# Mutations in a nanobody designed against a bacterial metallopeptidase

The target was a bacterial metallopeptidase family protein.

Target sequence: MAATDFDQLVKRALKRIPAEFREIMQRENIAVVVLDWPDPQLVEEVLGDKTDLLYGLFTGIPLPDRQTQDMELPNIIHLFRGPLEQDFPAPGELEREVAITLFHEIGHFMGMDEETLEKRGYG

Starting nanobody, numbered sequentially along the chain: EVQLVESGGGLVQPGRSLTLSCAASGFTFFIITMGWYRQAPGKQRELVAAIVLEVTYYADSVKGRFTISRDNAKNSIYLQMNSLRPEDTALYYCAAAVGPTEYEDYWGQGTQVTVSS

All structures and effects below were predicted computationally, and none was confirmed by experiment.

## 1. Phe30Glu and Glu54Ser

As a variant of the starting design, the Phe30Glu and Glu54Ser mutant was a weaker predicted binder. In CDR1, Phe30 had packed against target Asp39, Gln41 and Leu42, with a backbone hydrogen bond to Glu45. Glu30 lost these contacts and placed a probably repulsive charge beside Asp39. In CDR2, Ser54 only grazed target Leu35, which Glu54 had packed against, and the pose shifted.

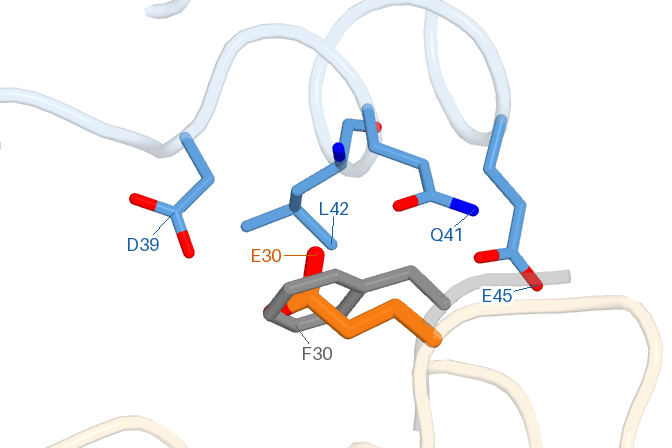
Phe30Glu near target Asp39, Gln41, Leu42 and Glu45, with the old side chain gray, the new one orange and target residues blue. In every panel, a dashed line is a polar contact in that particular model; the text counts only contacts that most of the models share.

## 2. Phe30Val and Thr101Trp

Compared with the starting design, the binder carrying Phe30Val and Thr101Trp showed a loss of predicted affinity. The smaller Val30 kept the backbone hydrogen bond but no longer reached target Asp39 or Leu42. In CDR3, Trp101 exchanged threonine's contacts with target Phe58 and Pro62 for Leu57. Either mutation could have been responsible.

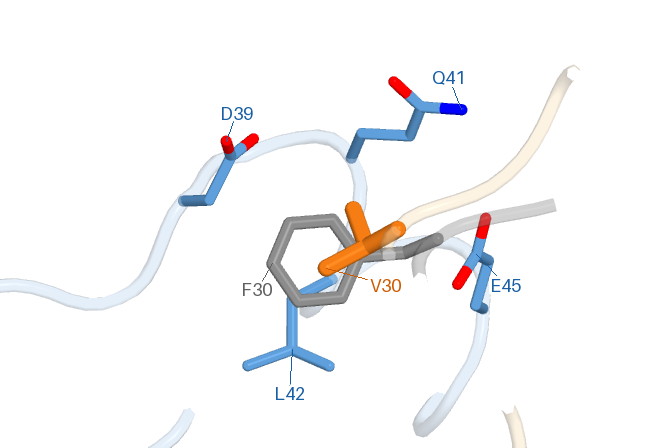
Phe30Val beside target Asp39, Gln41, Leu42 and Glu45.

## 3. Phe30Tyr

Introduced into the starting binder, Phe30Tyr was a roughly neutral change for predicted binding. Tyrosine reproduced the contacts of phenylalanine, suggesting that the aromatic ring mattered and the hydroxyl added little. Phe30 was retained.

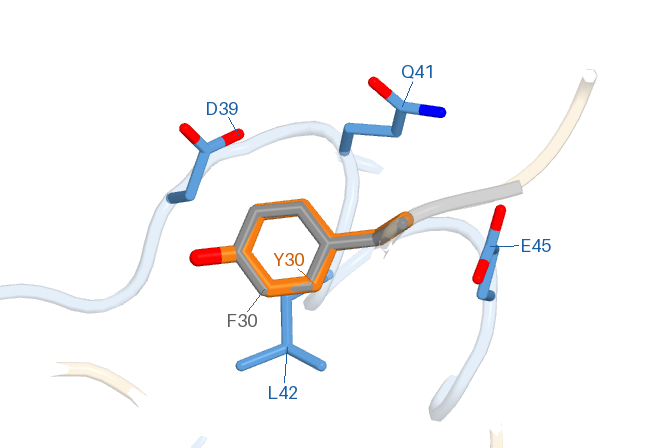
Phe30Tyr with target Asp39, Gln41, Leu42 and Glu45.

## 4. Tyr57Phe and Thr101Pro

Predicted binding of the starting design, given Tyr57Phe and Thr101Pro, dropped. In CDR2, Phe57 kept target Pro74 and added Leu73 and Ile76, but Pro101 made no lasting contact. The pose shifted, and binder Pro100 lost its backbone hydrogen bond to target Gly60, perhaps because consecutive prolines constrained the loop.

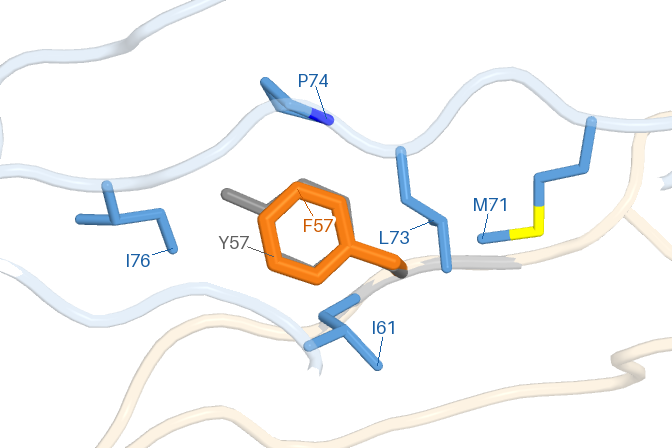
Tyr57Phe near target Leu73, Pro74 and Ile76, with the old binder superimposed on the new pose.

## 5. Phe30Pro

With Phe30Pro, the binder was expected to bind less avidly than the starting design. Pro30 rested against target Glu45 but lost the hydrogen bond to it, along with the aromatic ring's packing. Proline has no backbone amide hydrogen, which plausibly explained the missing bond.

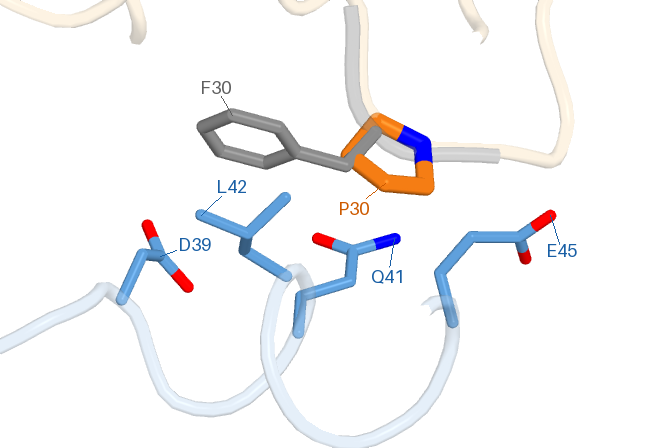
Phe30Pro beside target Asp39, Gln41, Leu42 and Glu45.

## 6. Phe30Asn

The Phe30Asn variant was a weaker predicted binder than the starting design. Asn30 only brushed target Asp39, and the binder moved so that its Ile31 met target Leu42 and Glu45. A small polar amide apparently could not replace a broad ring against this helix.

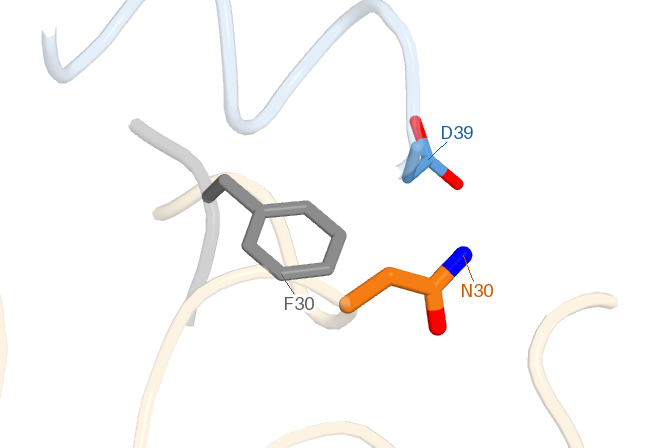
Phe30Asn near target Asp39, with the old binder overlaid on the new pose.

## 7. Val52Ile and Glu104Asp

Compared with the starting design, the binder carrying Val52Ile and Glu104Asp showed a gain in predicted affinity. In CDR2, Ile52 kept valine's packing against target Thr59 and Ile76 and also reached Pro74. In CDR3, Asp104 grazed target Met71, whereas Glu104 had lacked a stable contact, and binder Tyr103 gained a hydrogen bond to the Pro74 backbone. Fuller hydrophobic packing was a plausible cause, although neither mutation was tested alone. Both were carried forward.

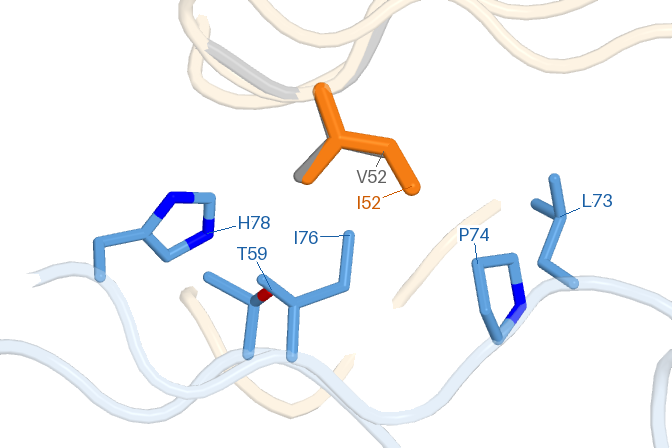
Val52Ile among target Thr59, Pro74 and Ile76.

## 8. Ala50Ser and Ile52Asp

Introduced into design 7, Ala50Ser and Ile52Asp were a large setback for predicted binding. Asp52 formed hydrogen bonds to target Thr59 and His78 but gave up Pro74. These bonds probably did not repay the cost of burying a charge beside target Ile76. Binder position 50 remained marginal, brushing target Pro74 instead of Leu73.

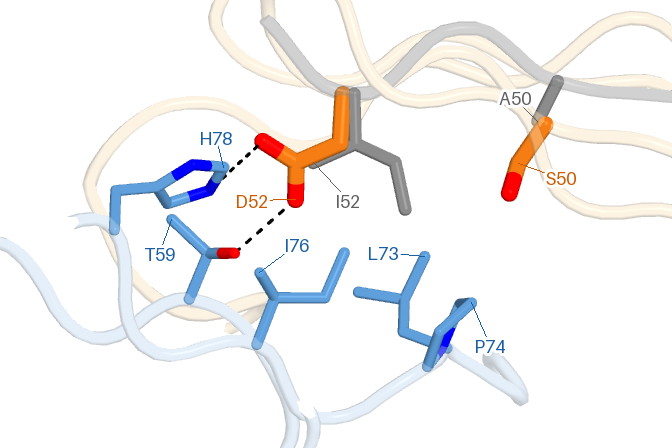
Ile52Asp and Ala50Ser with target Thr59, Leu73, Pro74, Ile76 and His78.

## 9. Pro100His and Thr101Ile

Modelled binding of design 7, given Pro100His and Thr101Ile, dropped. Pro100 had packed against target Thr59 and formed a backbone hydrogen bond with Gly60, whereas His100 lay against target Val46 in an altered pose. Ile101 lost threonine's contact with target Pro62. Together, the mutations appeared to pull CDR3 off this strand.

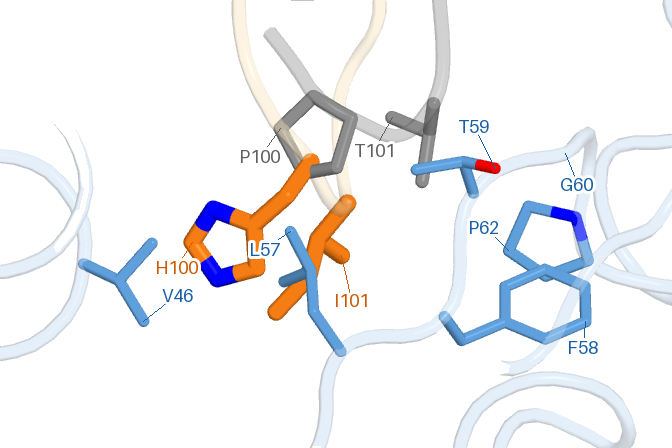
Pro100His and Thr101Ile near target Val46, Thr59, Gly60 and Pro62.

## 10. Phe29Ser and Thr101Arg

With Phe29Ser and Thr101Arg, the binder was expected to bind more avidly than design 7. Arg101 left target Pro62 to pack against and hydrogen-bond with His108, and formed a salt bridge with target Glu114. In CDR1, Ser29 only skimmed target Gln41 and Glu45, giving up phenylalanine's packing against the latter. Arginine's reach to these polar helical residues may have driven the gain, but its effect was not isolated. Both mutations were kept.

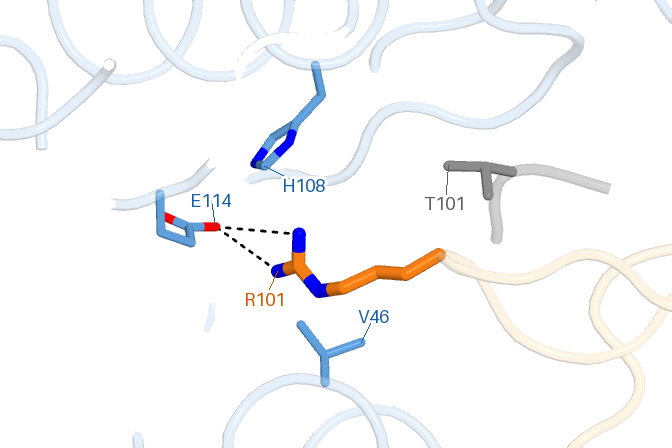
Thr101Arg with target Val46, His108 and Glu114, the old binder superimposed on the new pose.

## 11. Ile52His

As a variant of design 10, the best design so far, the Ile52His mutant was a weaker predicted binder. His52 hydrogen-bonded to target Thr59 but moved from Pro74 and Ile76 to Ile61 and Pro62 as the pose changed. The polar ring seemed a poor match for the surface isoleucine had covered.

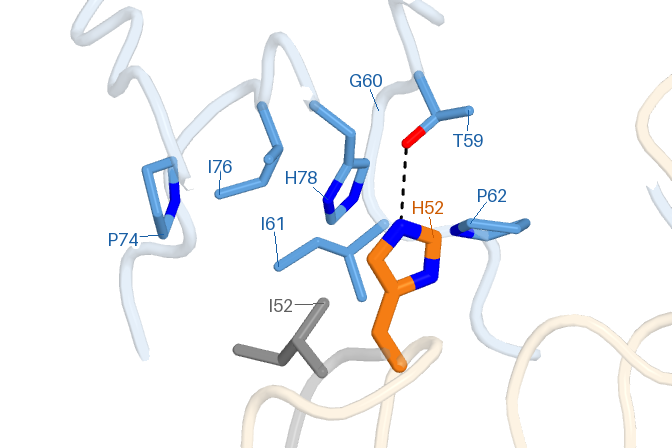
Ile52His among target Thr59, Ile61, Pro62, Pro74 and Ile76.

## 12. Ile32Trp and Ile52Val

Compared with design 10, the binder carrying Ile32Trp and Ile52Val lost predicted affinity. In CDR1, Trp32 kept target Thr59 and added Leu42, Val46 and Leu57, while Val52 no longer reached target Pro74. The binder shifted, and its framework Tyr37 lost a hydrogen bond to the target Glu72 backbone. Tryptophan's extra packing apparently did not offset these losses.

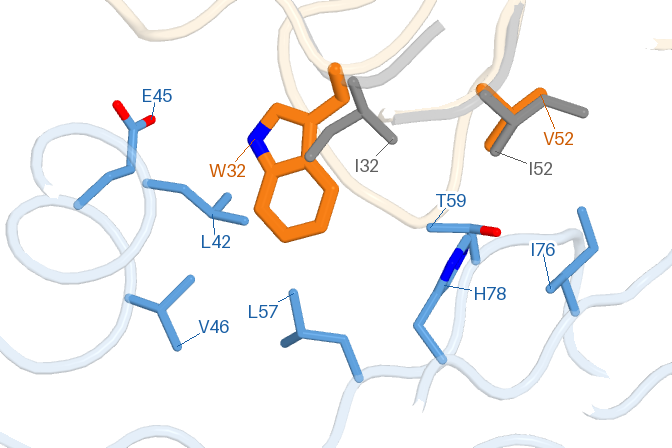
Ile52Val and Ile32Trp with target Leu42, Val46, Leu57, Thr59 and Ile76.

## 13. Pro100Leu and Arg101Val

Introduced into design 10, Pro100Leu and Arg101Val were a major setback for computed binding. Leu100 retained target Leu57 but lost Val46. Val101 lay against target Phe58, and its short nonpolar side chain could not reproduce arginine's bonds to His108 and Glu114. The pose also moved, possibly because removing proline loosened the loop.

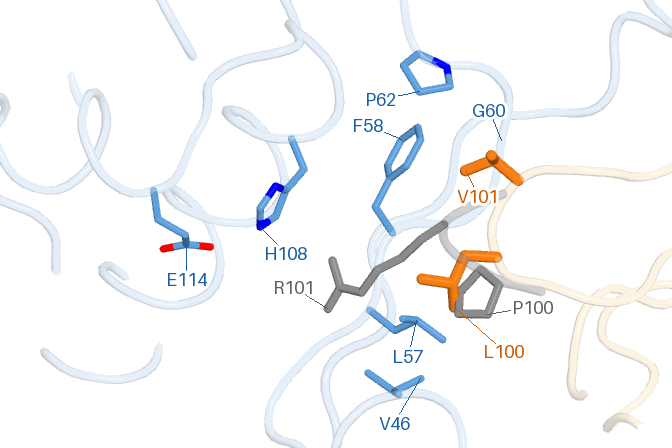
Pro100Leu and Arg101Val near target Val46, Leu57, Phe58, His108 and Glu114.

## 14. Ile52Gly and Tyr57Arg

Predicted binding of design 10, given Ile52Gly and Tyr57Arg, dropped sharply. The binder could not be placed reliably, so no new contacts could be assigned. Both original residues had packed against target Pro74, and removing one side chain while adding a charge nearby probably disrupted this hydrophobic patch.

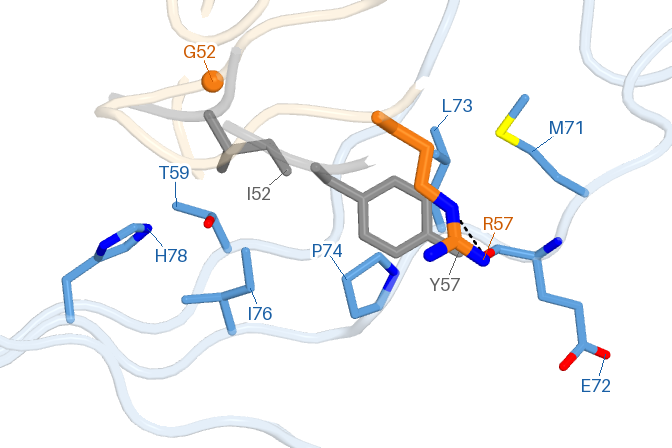
Tyr57Arg and Ile52Gly with target Thr59, Pro74 and Ile76.

## 15. Gly99Tyr

With Gly99Tyr, the binder was expected to bind less avidly than design 10. Gly99 in CDR3 had made no lasting contact, whereas Tyr99 packed against target Glu45 and Val46. However, binder Tyr37 and Leu47 lost their packing against target Glu72, suggesting that bulk here disturbed the framework's fit.

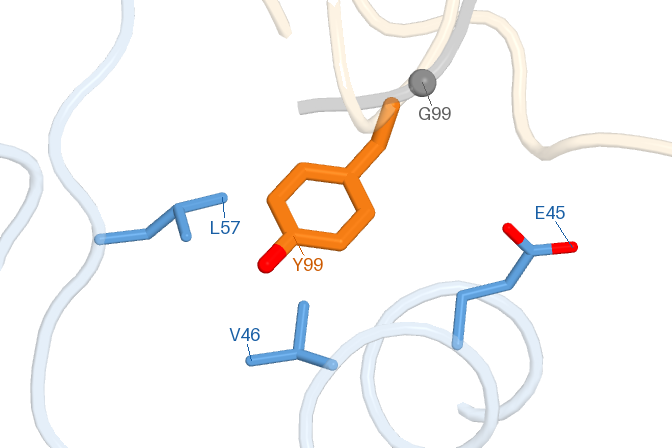
Gly99Tyr beside target Glu45, Val46 and Leu57.

## 16. Glu102Pro

As a variant of design 10, the Glu102Pro mutant was a stronger predicted binder, and it was carried forward. The contacts did not explain this result. Neither residue at this CDR3 position engaged the target stably, and some contacts disappeared, including the salt bridge from binder Arg101 to target Glu114. Proline may have stiffened the loop, or removing a negative charge may have suited this acidic target.

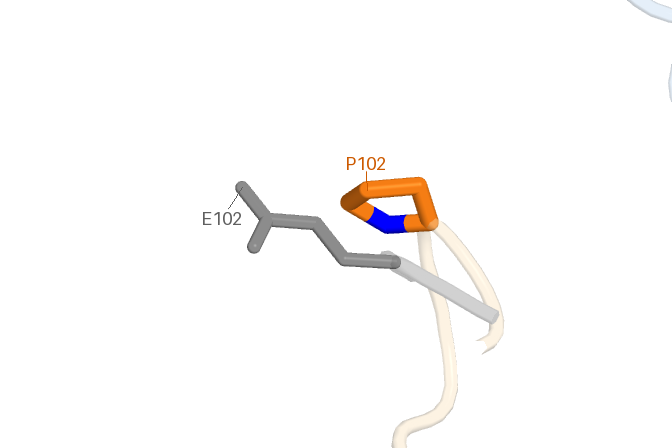
Glu102Pro, with no target residue near enough to be shown.

## 17. Phe30Leu and Arg101Gly

Compared with design 16, the best design so far, the binder carrying Phe30Leu and Arg101Gly lost predicted affinity. Leu30 preserved contacts with target Gln41, Leu42 and Glu45 but not Asp39, while Gly101 gave up the packing and hydrogen bond to target His108. Either loss could have contributed.

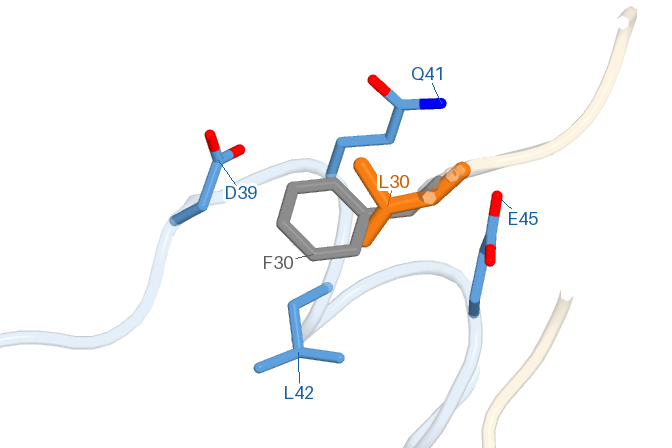
Phe30Leu with target Asp39, Gln41, Leu42 and Glu45.

## 18. Ala95Leu and Gly99Ala

Introduced into design 16, Ala95Leu and Gly99Ala were a setback for predicted binding. At the base of CDR3, position 95 grazed target Leu73 instead of Met71. Ala99 packed against target Glu45, which glycine had only brushed. Binder Tyr37 and Leu47 lost their hydrogen bonds to target Glu72, again suggesting that added bulk unsettled the framework contacts.

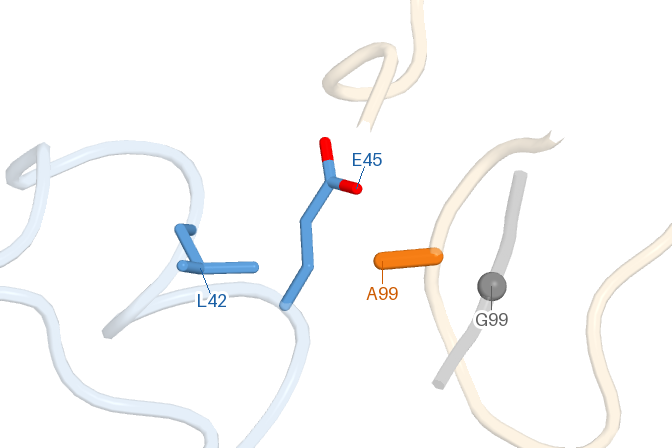
Gly99Ala near target Leu42 and Glu45.

## Final design and target preferences

Design 16 was the best overall and was predicted to bind far better than the starting nanobody, with a confidently modelled interface. It carried Phe29Ser, Val52Ile, Thr101Arg, Glu102Pro and Glu104Asp.

Final sequence: EVQLVESGGGLVQPGRSLTLSCAASGFTSFIITMGWYRQAPGKQRELVAAIILEVTYYADSVKGRFTISRDNAKNSIYLQMNSLRPEDTALYYCAAAVGPRPYDDYWGQGTQVTVSS

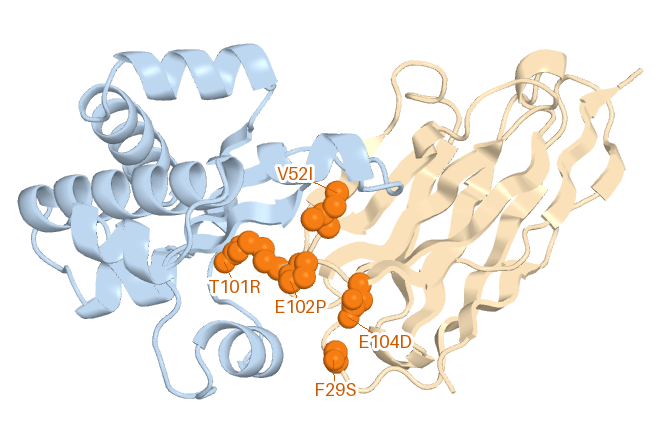
The final complex, with the target pale blue, the binder pale orange and side chains differing from the start as orange spheres.

The predictions favored an interface built on binder positions 30, 52 and 101. Position 30 did best with an aromatic ring, phenylalanine or tyrosine, against target Asp39, Gln41 and Leu42. Position 52 favored isoleucine over target Thr59, Pro74 and Ile76. Position 101 favored arginine reaching target His108, although it was only ever changed alongside another residue. Proline was preferred at binder position 102 despite making no stable contact. Binder Tyr37, Leu47, Tyr57 and Tyr103 supported the interface along the target loop from Met71 to Pro74.

The predictions disfavored nonaromatic residues at binder position 30, polar or very small residues at 52, replacement of Pro100 and enlargement of Gly99, though much of this evidence came from paired mutations. New local contacts often failed to improve predicted binding when established contacts were lost elsewhere.